Designing a minibinder against a YbaK domain protein

A methionine at the end of a short helix, followed by a leucine and a proline, is the landmark of this site on a YbaK/aminoacyl-tRNA synthetase-associated domain-containing protein. Around it lie loops, strands and helices that mix hydrophobic and charged side chains.

The target sequence is: MNERLKRVIAKLERLGVEYKILELKERAYTSEDVVRLYGCPMEEICKTVVLKPDRGVIFAATLGGDKKLDVKKMRKIVGCRKMRFLNGEELEKATGFEPGTVCPVTLSDMLPLYLDKSCFRTEKVNFGSGDLLYGVEIRSEDIREAIKAEVVDIIE

The starting binder, a 93-residue miniprotein, is: MRLEDLSDEQIQAVFDVAAARLPAFRGRRLTPRDIEFIRRRVRRQAEVFPEYGERILINAIYMYARQDPGHSVEPLPEEDFERLEREIRRRLR

Folding the sequences together gives this model.
């Protein structure tokens, strides 16, 4: 387990949030990889993207793995005219996460994070862990405790 | 001025300005560990997005404040960012 995953586990333990580590046989880069390698429903997967607005600071959005971020809704919420996704090099330098590994549990301590309502549609959710060989699963009722974020509607 | 070059005293001074909006933290003396937490966030982001200026520091202080499980720290609206940015700029002259 890498240092990023150890920090995720340490935070969940400190909060008393029950969790499961999803061990994968090979590296997972996408939600589709997690479905193939682990076999969970796509609806249980949440993905996190990091964006750079023209005004304000970089921020994160977490949404259902099968959903698409609605850029217009997001611009309205943050109050900017333009924004773009970070590339992989920018993401790693700014947050320490490699692409495909972003964990909202610890990222919410680093950046403002917006959590889409689609993350609450199942009884449990999983997301990146900071390590390409592992996912992290928690109960959906624990999301608000584990991830300090504003709950929003940001999907198409 | 580069944000990563701020002294401990300058970080404390900026924290005091921001803490006026964070009642639970008014008068808080930052420990060396607290300052390193703030520096780490500032250093990491200032290299990639230097155009954000003092907003990076404001964000780092708010992320520090949000670590306290007993306190709710509300997101900062744009007009408050702008006001704090100006106050901090004046303080660091």
């Amino acid at each position: 387990m890498n240092e990023r995953l150890k920090r995720v586990i340490a935070k969940l333990e400190r909060l008393g949030v029950e969790y499961k580590i999803l061990e994968l046989k090979e590296r997972a880069y996408t939600s589709e990889d997690v479905v193939r390698l682990y076999g969970c429903p796509m609806e249980e997967i949440c993905k996190t993207v990091v964006l750079k607005p023209d005004r304000g600071v970089i921020f994160a959005a977490t949404l259902g793995g099968d959903k698409k971020l609605d850029v217009k809704k997001m611009r309205k919420i943050v109050g900017c005219r333009k924004m773009r996704f970070l590339n992989g090099e920018e993401l790693e330098k700014a947050t320490g996460f490699e692409p495909g590994t972003v964990c909202p549990v610890t990222l919410s301590d680093m950046l403002p994070l917006y959590l889409d309502k689609s993350c609450f549609r199942t009884e449990k959710v999983n997301f990146g862990s900071g390590d390409l060989l592992y996912g992290v699963e928690i109960r959906s009722e624990d999301i608000r405790e584990a991830i300090k974020a504003e709950v929003v509607d940001i999907i198409e | 001025m580069r944000l990563e070059d701020l002294s401990d005293e300058q970080i404390q001074a900026v924290f005091d300005v921001a803490a006026a909006r964070l009642p639970a933290f008014r008068g808080r003396r930052l420990t060396p560990r607290d300052i390193e937490f703030i520096r780490r966030r500032v250093r990491r982001q200032a290299e990639v997005f230097p155009e954000y200026g003092e907003r990076i520091l404001i964000n780092a202080i708010y992320m520090y404040a949000r670590q306290d499980p007993g306190h709710s720290v509300e997101p900062l609206p744009e007009e408050d960012f702008e006001r704090l940015e100006r106050e901090i700029r004046r303080r660091l002259r």

Every structure and every effect on binding here is predicted by computer, and none is measured. Each step makes a few substitutions in the best design so far. The starting design has no reliably predicted position on the target, so we cannot say what its residues touch.

Step 1 makes F49->D in the loop after the binder's second helix and N59->D in its third helix, adding two negative charges. Computed binding goes down. The variant has no dependable placement either, so no contacts explain the result.

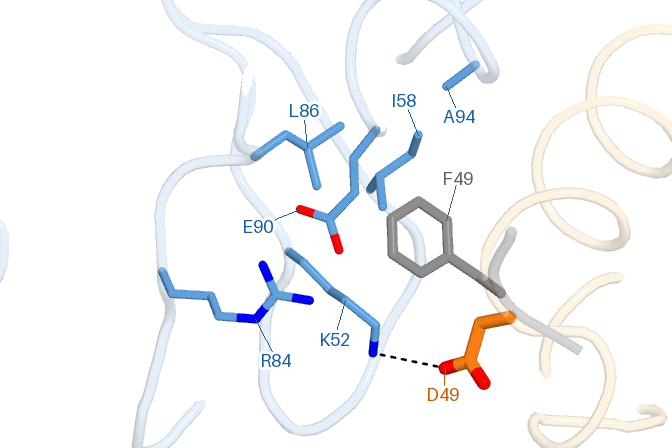
F49->D near target K52, I58, L86 and E90, with the old side chain gray, the new one orange and target residues blue. In every panel, a dashed line is a polar contact in that particular model; the text counts only contacts that most of the models share.

Step 2 returns to the starting design and changes neighbors in the third helix: R55->L and I56->R. In effect, a positive charge and a hydrophobic group trade places. The calculation disfavors the trade, and the binder's position stays uncertain.

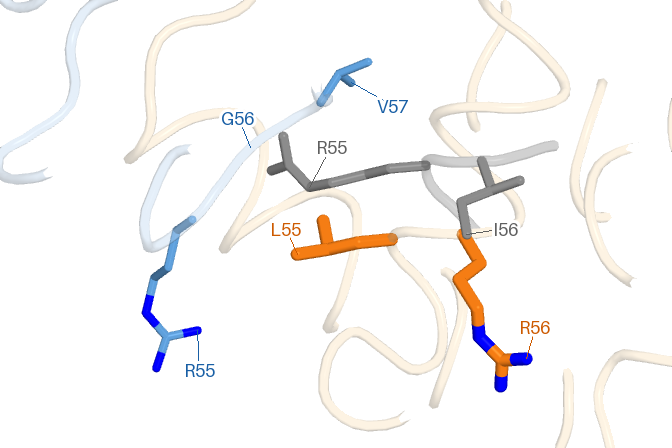
The binder's R55->L and I56->R beside target R55, G56 and V57.

Step 3 replaces two charged residues with aromatic ones, R41->F in the second helix and E51->W in the following loop. This is expected to hurt. Large rings can bury much surface if they find a matching patch, but no clear docking emerges.

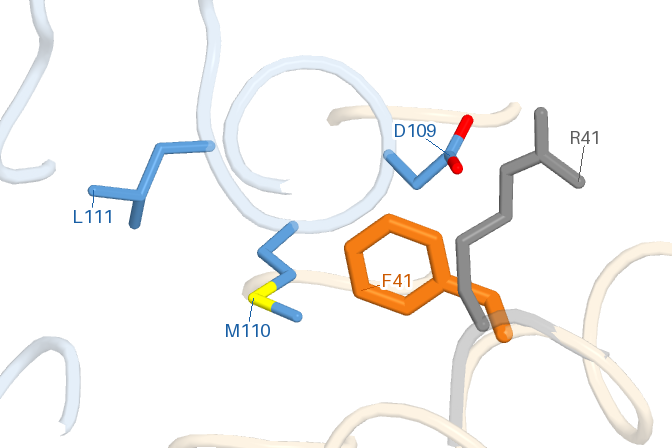
R41->F with target D109, M110 and L111, the old binder overlaid on the new pose.

Step 4 combines R41->N, the loop substitution Y52->L, and R55->F, removing two positive charges and a hydroxyl from the binder. The set is computed to be unfavorable. With three changes and no trustworthy interface, we cannot assign the loss to any one.

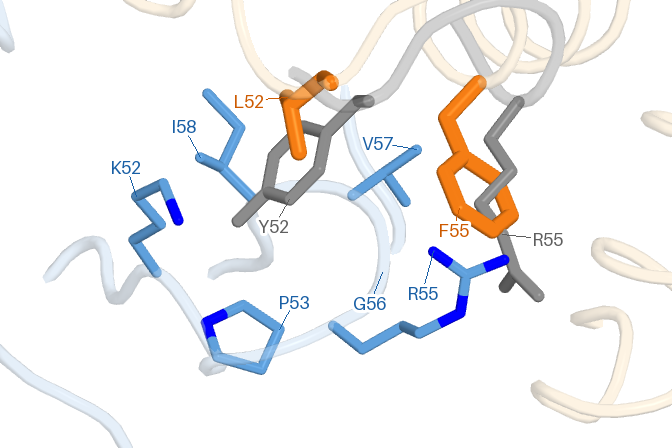
The binder's Y52->L and R55->F near target K52, P53 and R55 through I58.

In step 5, R41->Q neutralizes a helix position while E51->K reverses a charge in the loop. Computed binding falls, and the binder still has no settled place on the target.

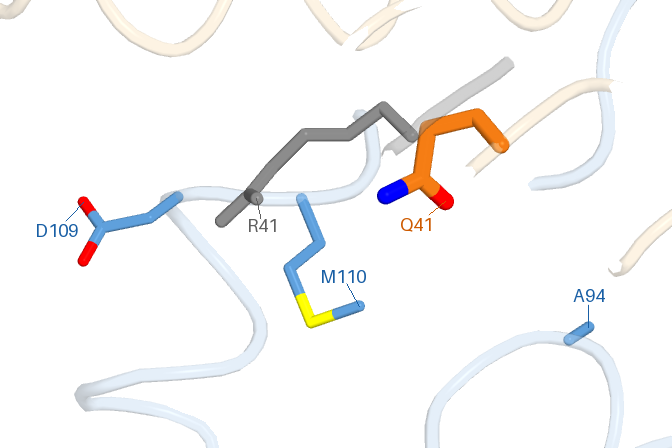
R41->Q with target A94, D109 and M110.

Step 6 pairs R41->Q with Y52->W, which enlarges the loop's aromatic ring. The pair is disfavored by the calculation, for reasons the uncertain structure cannot reveal.

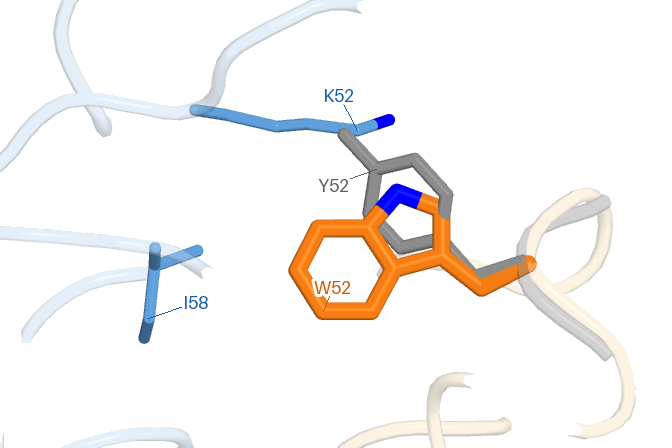
Y52->W near target K52 and I58, the old binder superimposed on the new pose.

Step 7 is more conservative. F49->M exchanges a ring for a flexible hydrophobic chain, and Y52->F removes only a hydroxyl. These changes are expected to hurt, and the docking remains unresolved.

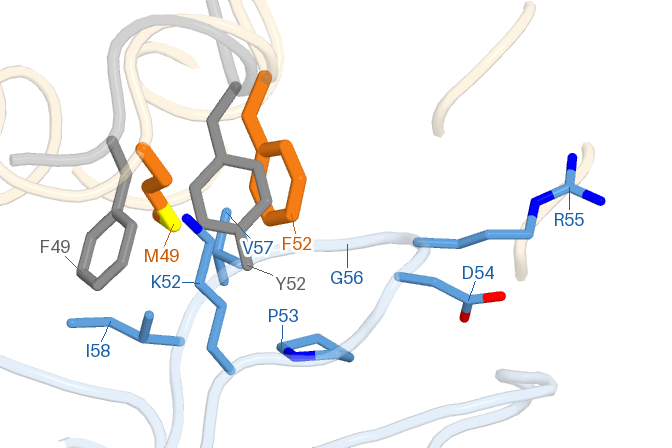
The binder's Y52->F and F49->M along target K52 through I58.

Step 8 makes R44->E in the second helix and R66->Q in the third, shifting the binder toward negative charge. Computed binding goes down, with no reliable contacts to interpret.

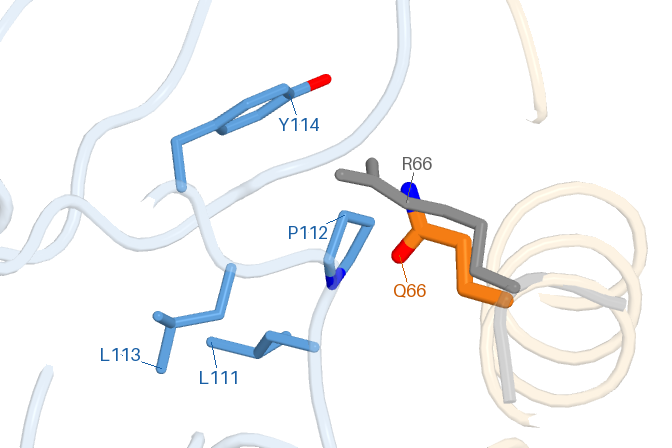
R66->Q beside target L111, P112, L113 and Y114, the old binder overlaid on the new pose.

Step 9 replaces both of the loop's aromatic residues with polar ones, through F49->R and Y52->T. The calculation disfavors this variant and cannot place it with any certainty.

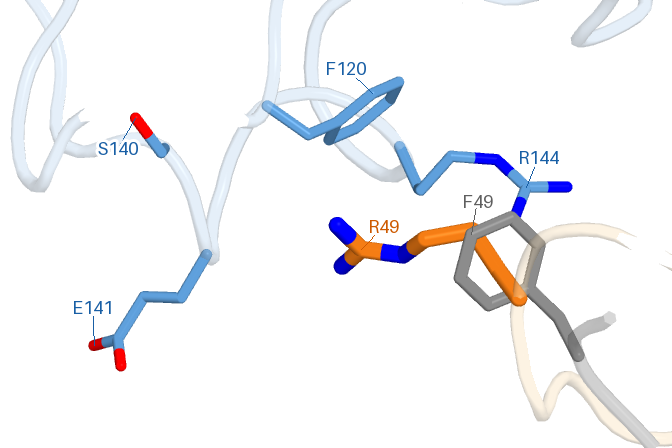
F49->R with target F120, S140, E141 and R144, the old binder superimposed on the new pose.

Step 10 spreads its substitutions across the binder: R44->N, Y52->F and, in the fourth helix, E78->N. Together they are computed to be unfavorable. Again the structure is too doubtful to say why.

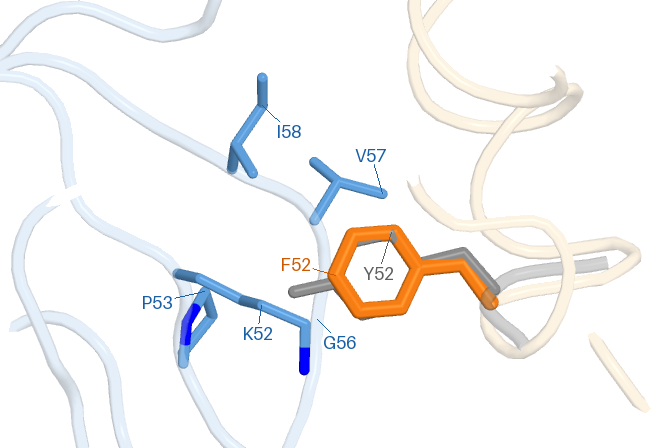
The binder's Y52->F near target K52, P53, G56, V57 and I58.

Step 11 puts two rings one turn apart on the third helix, with N59->F and M63->H. This is expected to hurt, and it yields no convincing arrangement of the two proteins.

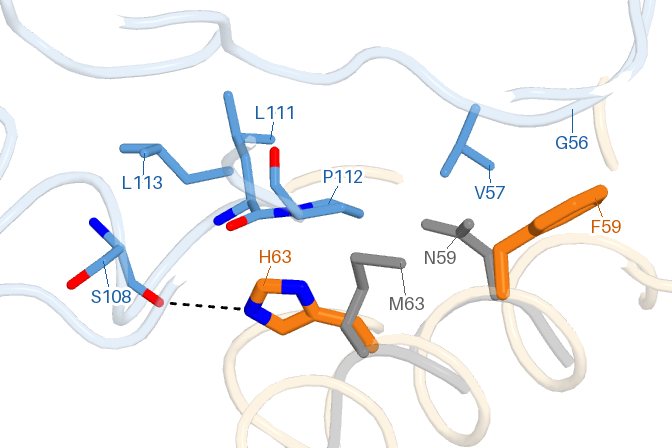
M63->H and N59->F near target V57, S108, L111 and P112, the old binder overlaid on the new pose.

Step 12 joins two substitutions already seen with other partners, E51->K and N59->F. Computed binding drops and the placement stays ambiguous. The starting design is still the best design so far.

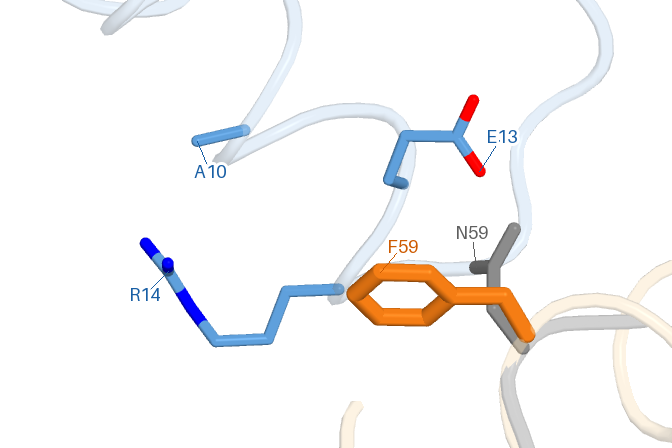
N59->F with target A10, E13 and R14, the old binder superimposed on the new pose.

Step 13 makes N59->Q, lengthening an amide side chain by one carbon, and V73->A, trimming a residue in the loop after the third helix. Neither old residue has dependable contacts. Computed binding goes up, and this becomes the best design so far.

The binder now has a credible position. Its Q59 lies against target V57 and P112 and hydrogen bonds to the backbone of I58, while its A73 only grazes target E150. Glutamine may have the right combination of reach and hydrogen bonding, which the aspartate and phenylalanine tried here would lack. Because V73->A comes with it, that remains an inference.

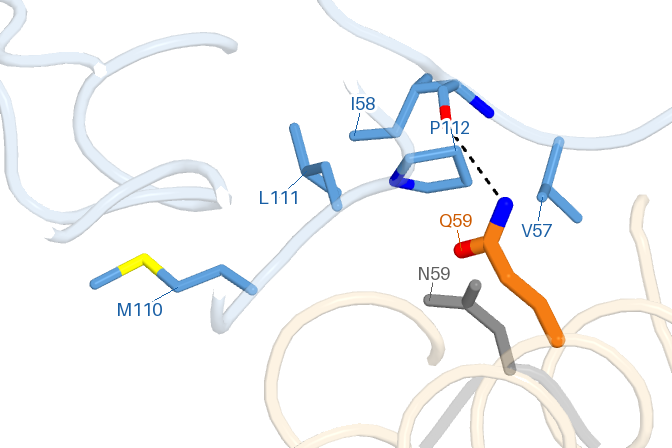
N59->Q among target V57, I58, M110, L111 and P112.

Step 14, built on this new design, makes F49->K and R66->W. The binder's F49 rests against target K52, I58, L86 and E90, and its R66 hydrogen bonds to the backbone of target K148. The calculation strongly disfavors the pair, and the well-defined placement is lost. A plausible reason is that lysine puts a charge against hydrophobic I58 and L86, close to the target's own K52. The bulky tryptophan may also fit poorly, and we cannot separate the two effects.

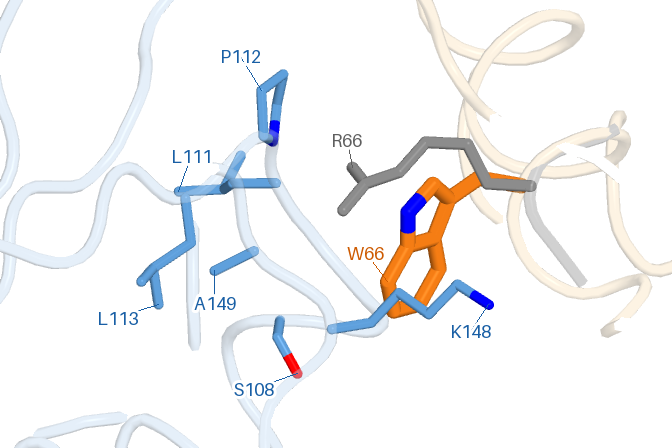
R66->W near target S108, L111, P112 and K148, the variant overlaid on the earlier design's pose.

Step 15 goes back to the step 13 design with M63->A and R66->E. The binder's M63 nestles against target D109, M110, L111 and P112, while R66 has its bond to the K148 backbone. Computed binding falls sharply, and the position again becomes uncertain. Alanine probably cannot fill the space that methionine occupies. Glutamate, meanwhile, cannot donate a side-chain hydrogen bond and may bring negative charge near target D109. Either change could be responsible.

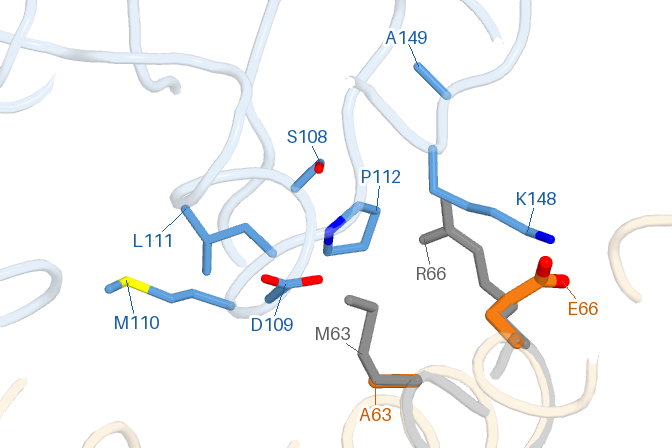
M63->A and R66->E near target S108 through P112 and K148, the variant superimposed on the earlier design's pose.

Step 16, also from the step 13 design, makes Y52->D and R66->N. The binder's Y52 lies across target K52, G56, V57 and I58 and hydrogen bonds to the backbone of P53. R66 again starts with its bond to K148. This pair is expected to help greatly, and both substitutions are carried forward.

The binder shifts on the target. Its D52 forms a salt bridge with target K52, while the bridge from binder E51 to that lysine disappears. N66 sits against target D109, M110 and L111, hydrogen bonds to the L111 backbone, and uses its own backbone to bond with K148. Binder R44 gains contact with target K93, and binder R55 comes up against the like-charged target K52. Binder Q45 loses touch with target I58, and Q59 with P112.

Aspartate probably suits position 52 because it answers the lysine's charge, as the earlier leucine, tryptophan, phenylalanine and threonine could not. At position 66, a short amide may fit the target backbone better than the larger residues tried, glutamine included. Those variants all carried other changes, however, and the gain here belongs to the pair.

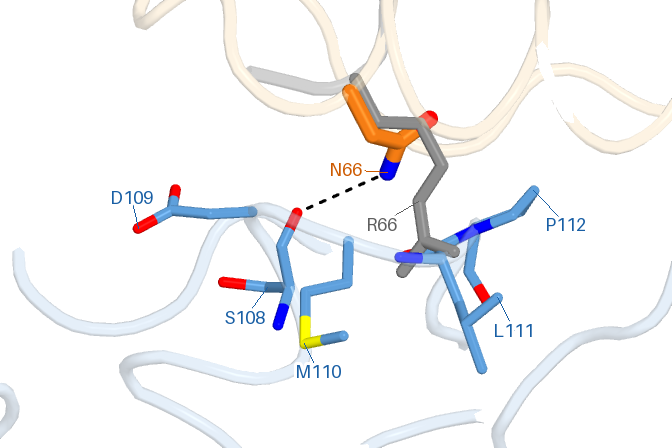
R66->N beside target S108 through P112, the old binder overlaid on the new pose.

Step 17 makes V48->A at the end of the second helix, R55->F in the third and E82->D in the fourth. The binder's V48 touches target E90 and K93. Its R55 presses against target K52 and hydrogen bonds to the backbones of P53, D54 and G56. Its E82 contacts target R55 and forms a salt bridge with it. The calculation favors the trio, making this the best design so far.

F55 now lies against target K52 and G56, giving up the hydrogen bonds but removing a likely repulsion. D82 keeps the salt bridge. A48 touches target K93 and A94, and binder Q45 and F49 both reach A94, with Q45 bonding to its backbone, although R44 no longer rests against K93. The smaller alanine may let the helix settle closer. Recall that R55->F was part of a disfavored set in step 4. Any benefit from it presumably depends on the surrounding residues and on a binder already in position.

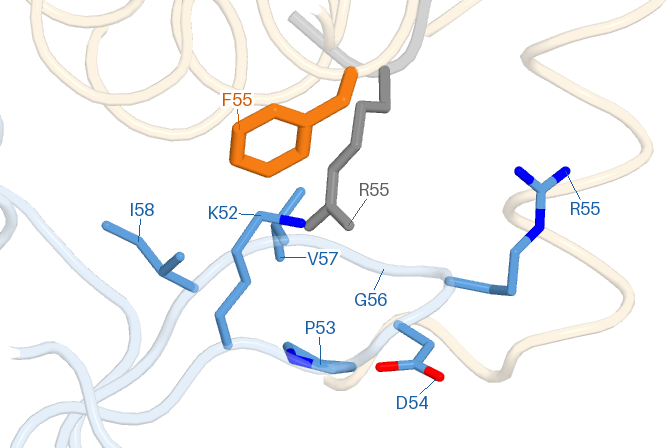
The binder's R55->F against target K52 through I58.

Step 18 makes A48->L and, in the loop before the fourth helix, P77->G. The binder's A48 contacts target K93 and A94, while P77 just brushes target V78 and G79. The result is computed to be strongly unfavorable. L48 adds target E90 to its contacts, but binder Q45 loses both its packing and its hydrogen bond at A94, and F49 loses target L86. G77 only skims target R55, V78 and G79. Leucine may wedge the helix away, consistent with the previous step, though replacing rigid proline with glycine could also loosen the loop.

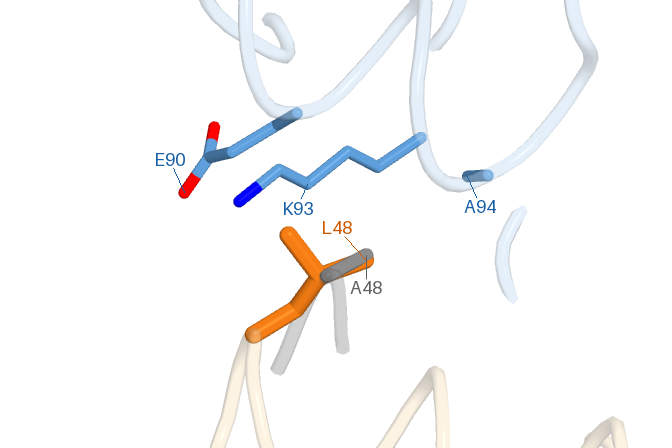
A48->L with target E90, K93 and A94.

The best design overall comes from step 17. It carries V48->A, Y52->D, R55->F, N59->Q, R66->N, V73->A and E82->D. Its computed binding is far better than that of the start, and its interface is predicted with confidence.

Its sequence is: MRLEDLSDEQIQAVFDVAAARLPAFRGRRLTPRDIEFIRRRVRRQAEAFPEDGEFILIQAIYMYANQDPGHSAEPLPEEDFDRLEREIRRRLR

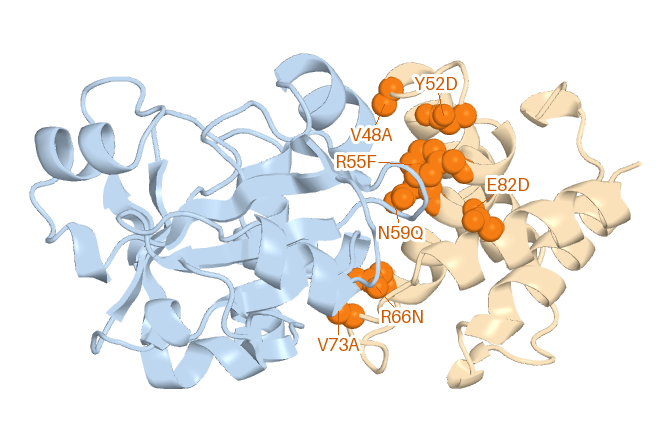
The final complex, with the target pale blue, the binder pale orange and side chains that differ from the start as orange spheres.

What does this target want from a binder? The predictions favor hydrophobic cover for its nonpolar patches: binder F49 over target I58, L86 and A94, F55 against K52 and G56, and M63 against M110 and L111. They favor amides where target backbone is available, with binder Q45 bonding to A94, Q59 to I58, and N66 to S108 and L111. They also favor acids facing the target's basic residues, with binder D52 at K52, E78 at R81, and D82 and E85 at R55. Several of these residues are unchanged from the start, so their support comes mainly from the modelled contacts.

The predictions suggest keeping binder position 48 small and avoiding positive charge next to target K52, a charge at position 49, a shortened side chain at 63, and a bulky or acidic one at 66. Since every step changes several residues, these preferences are best supported in combination.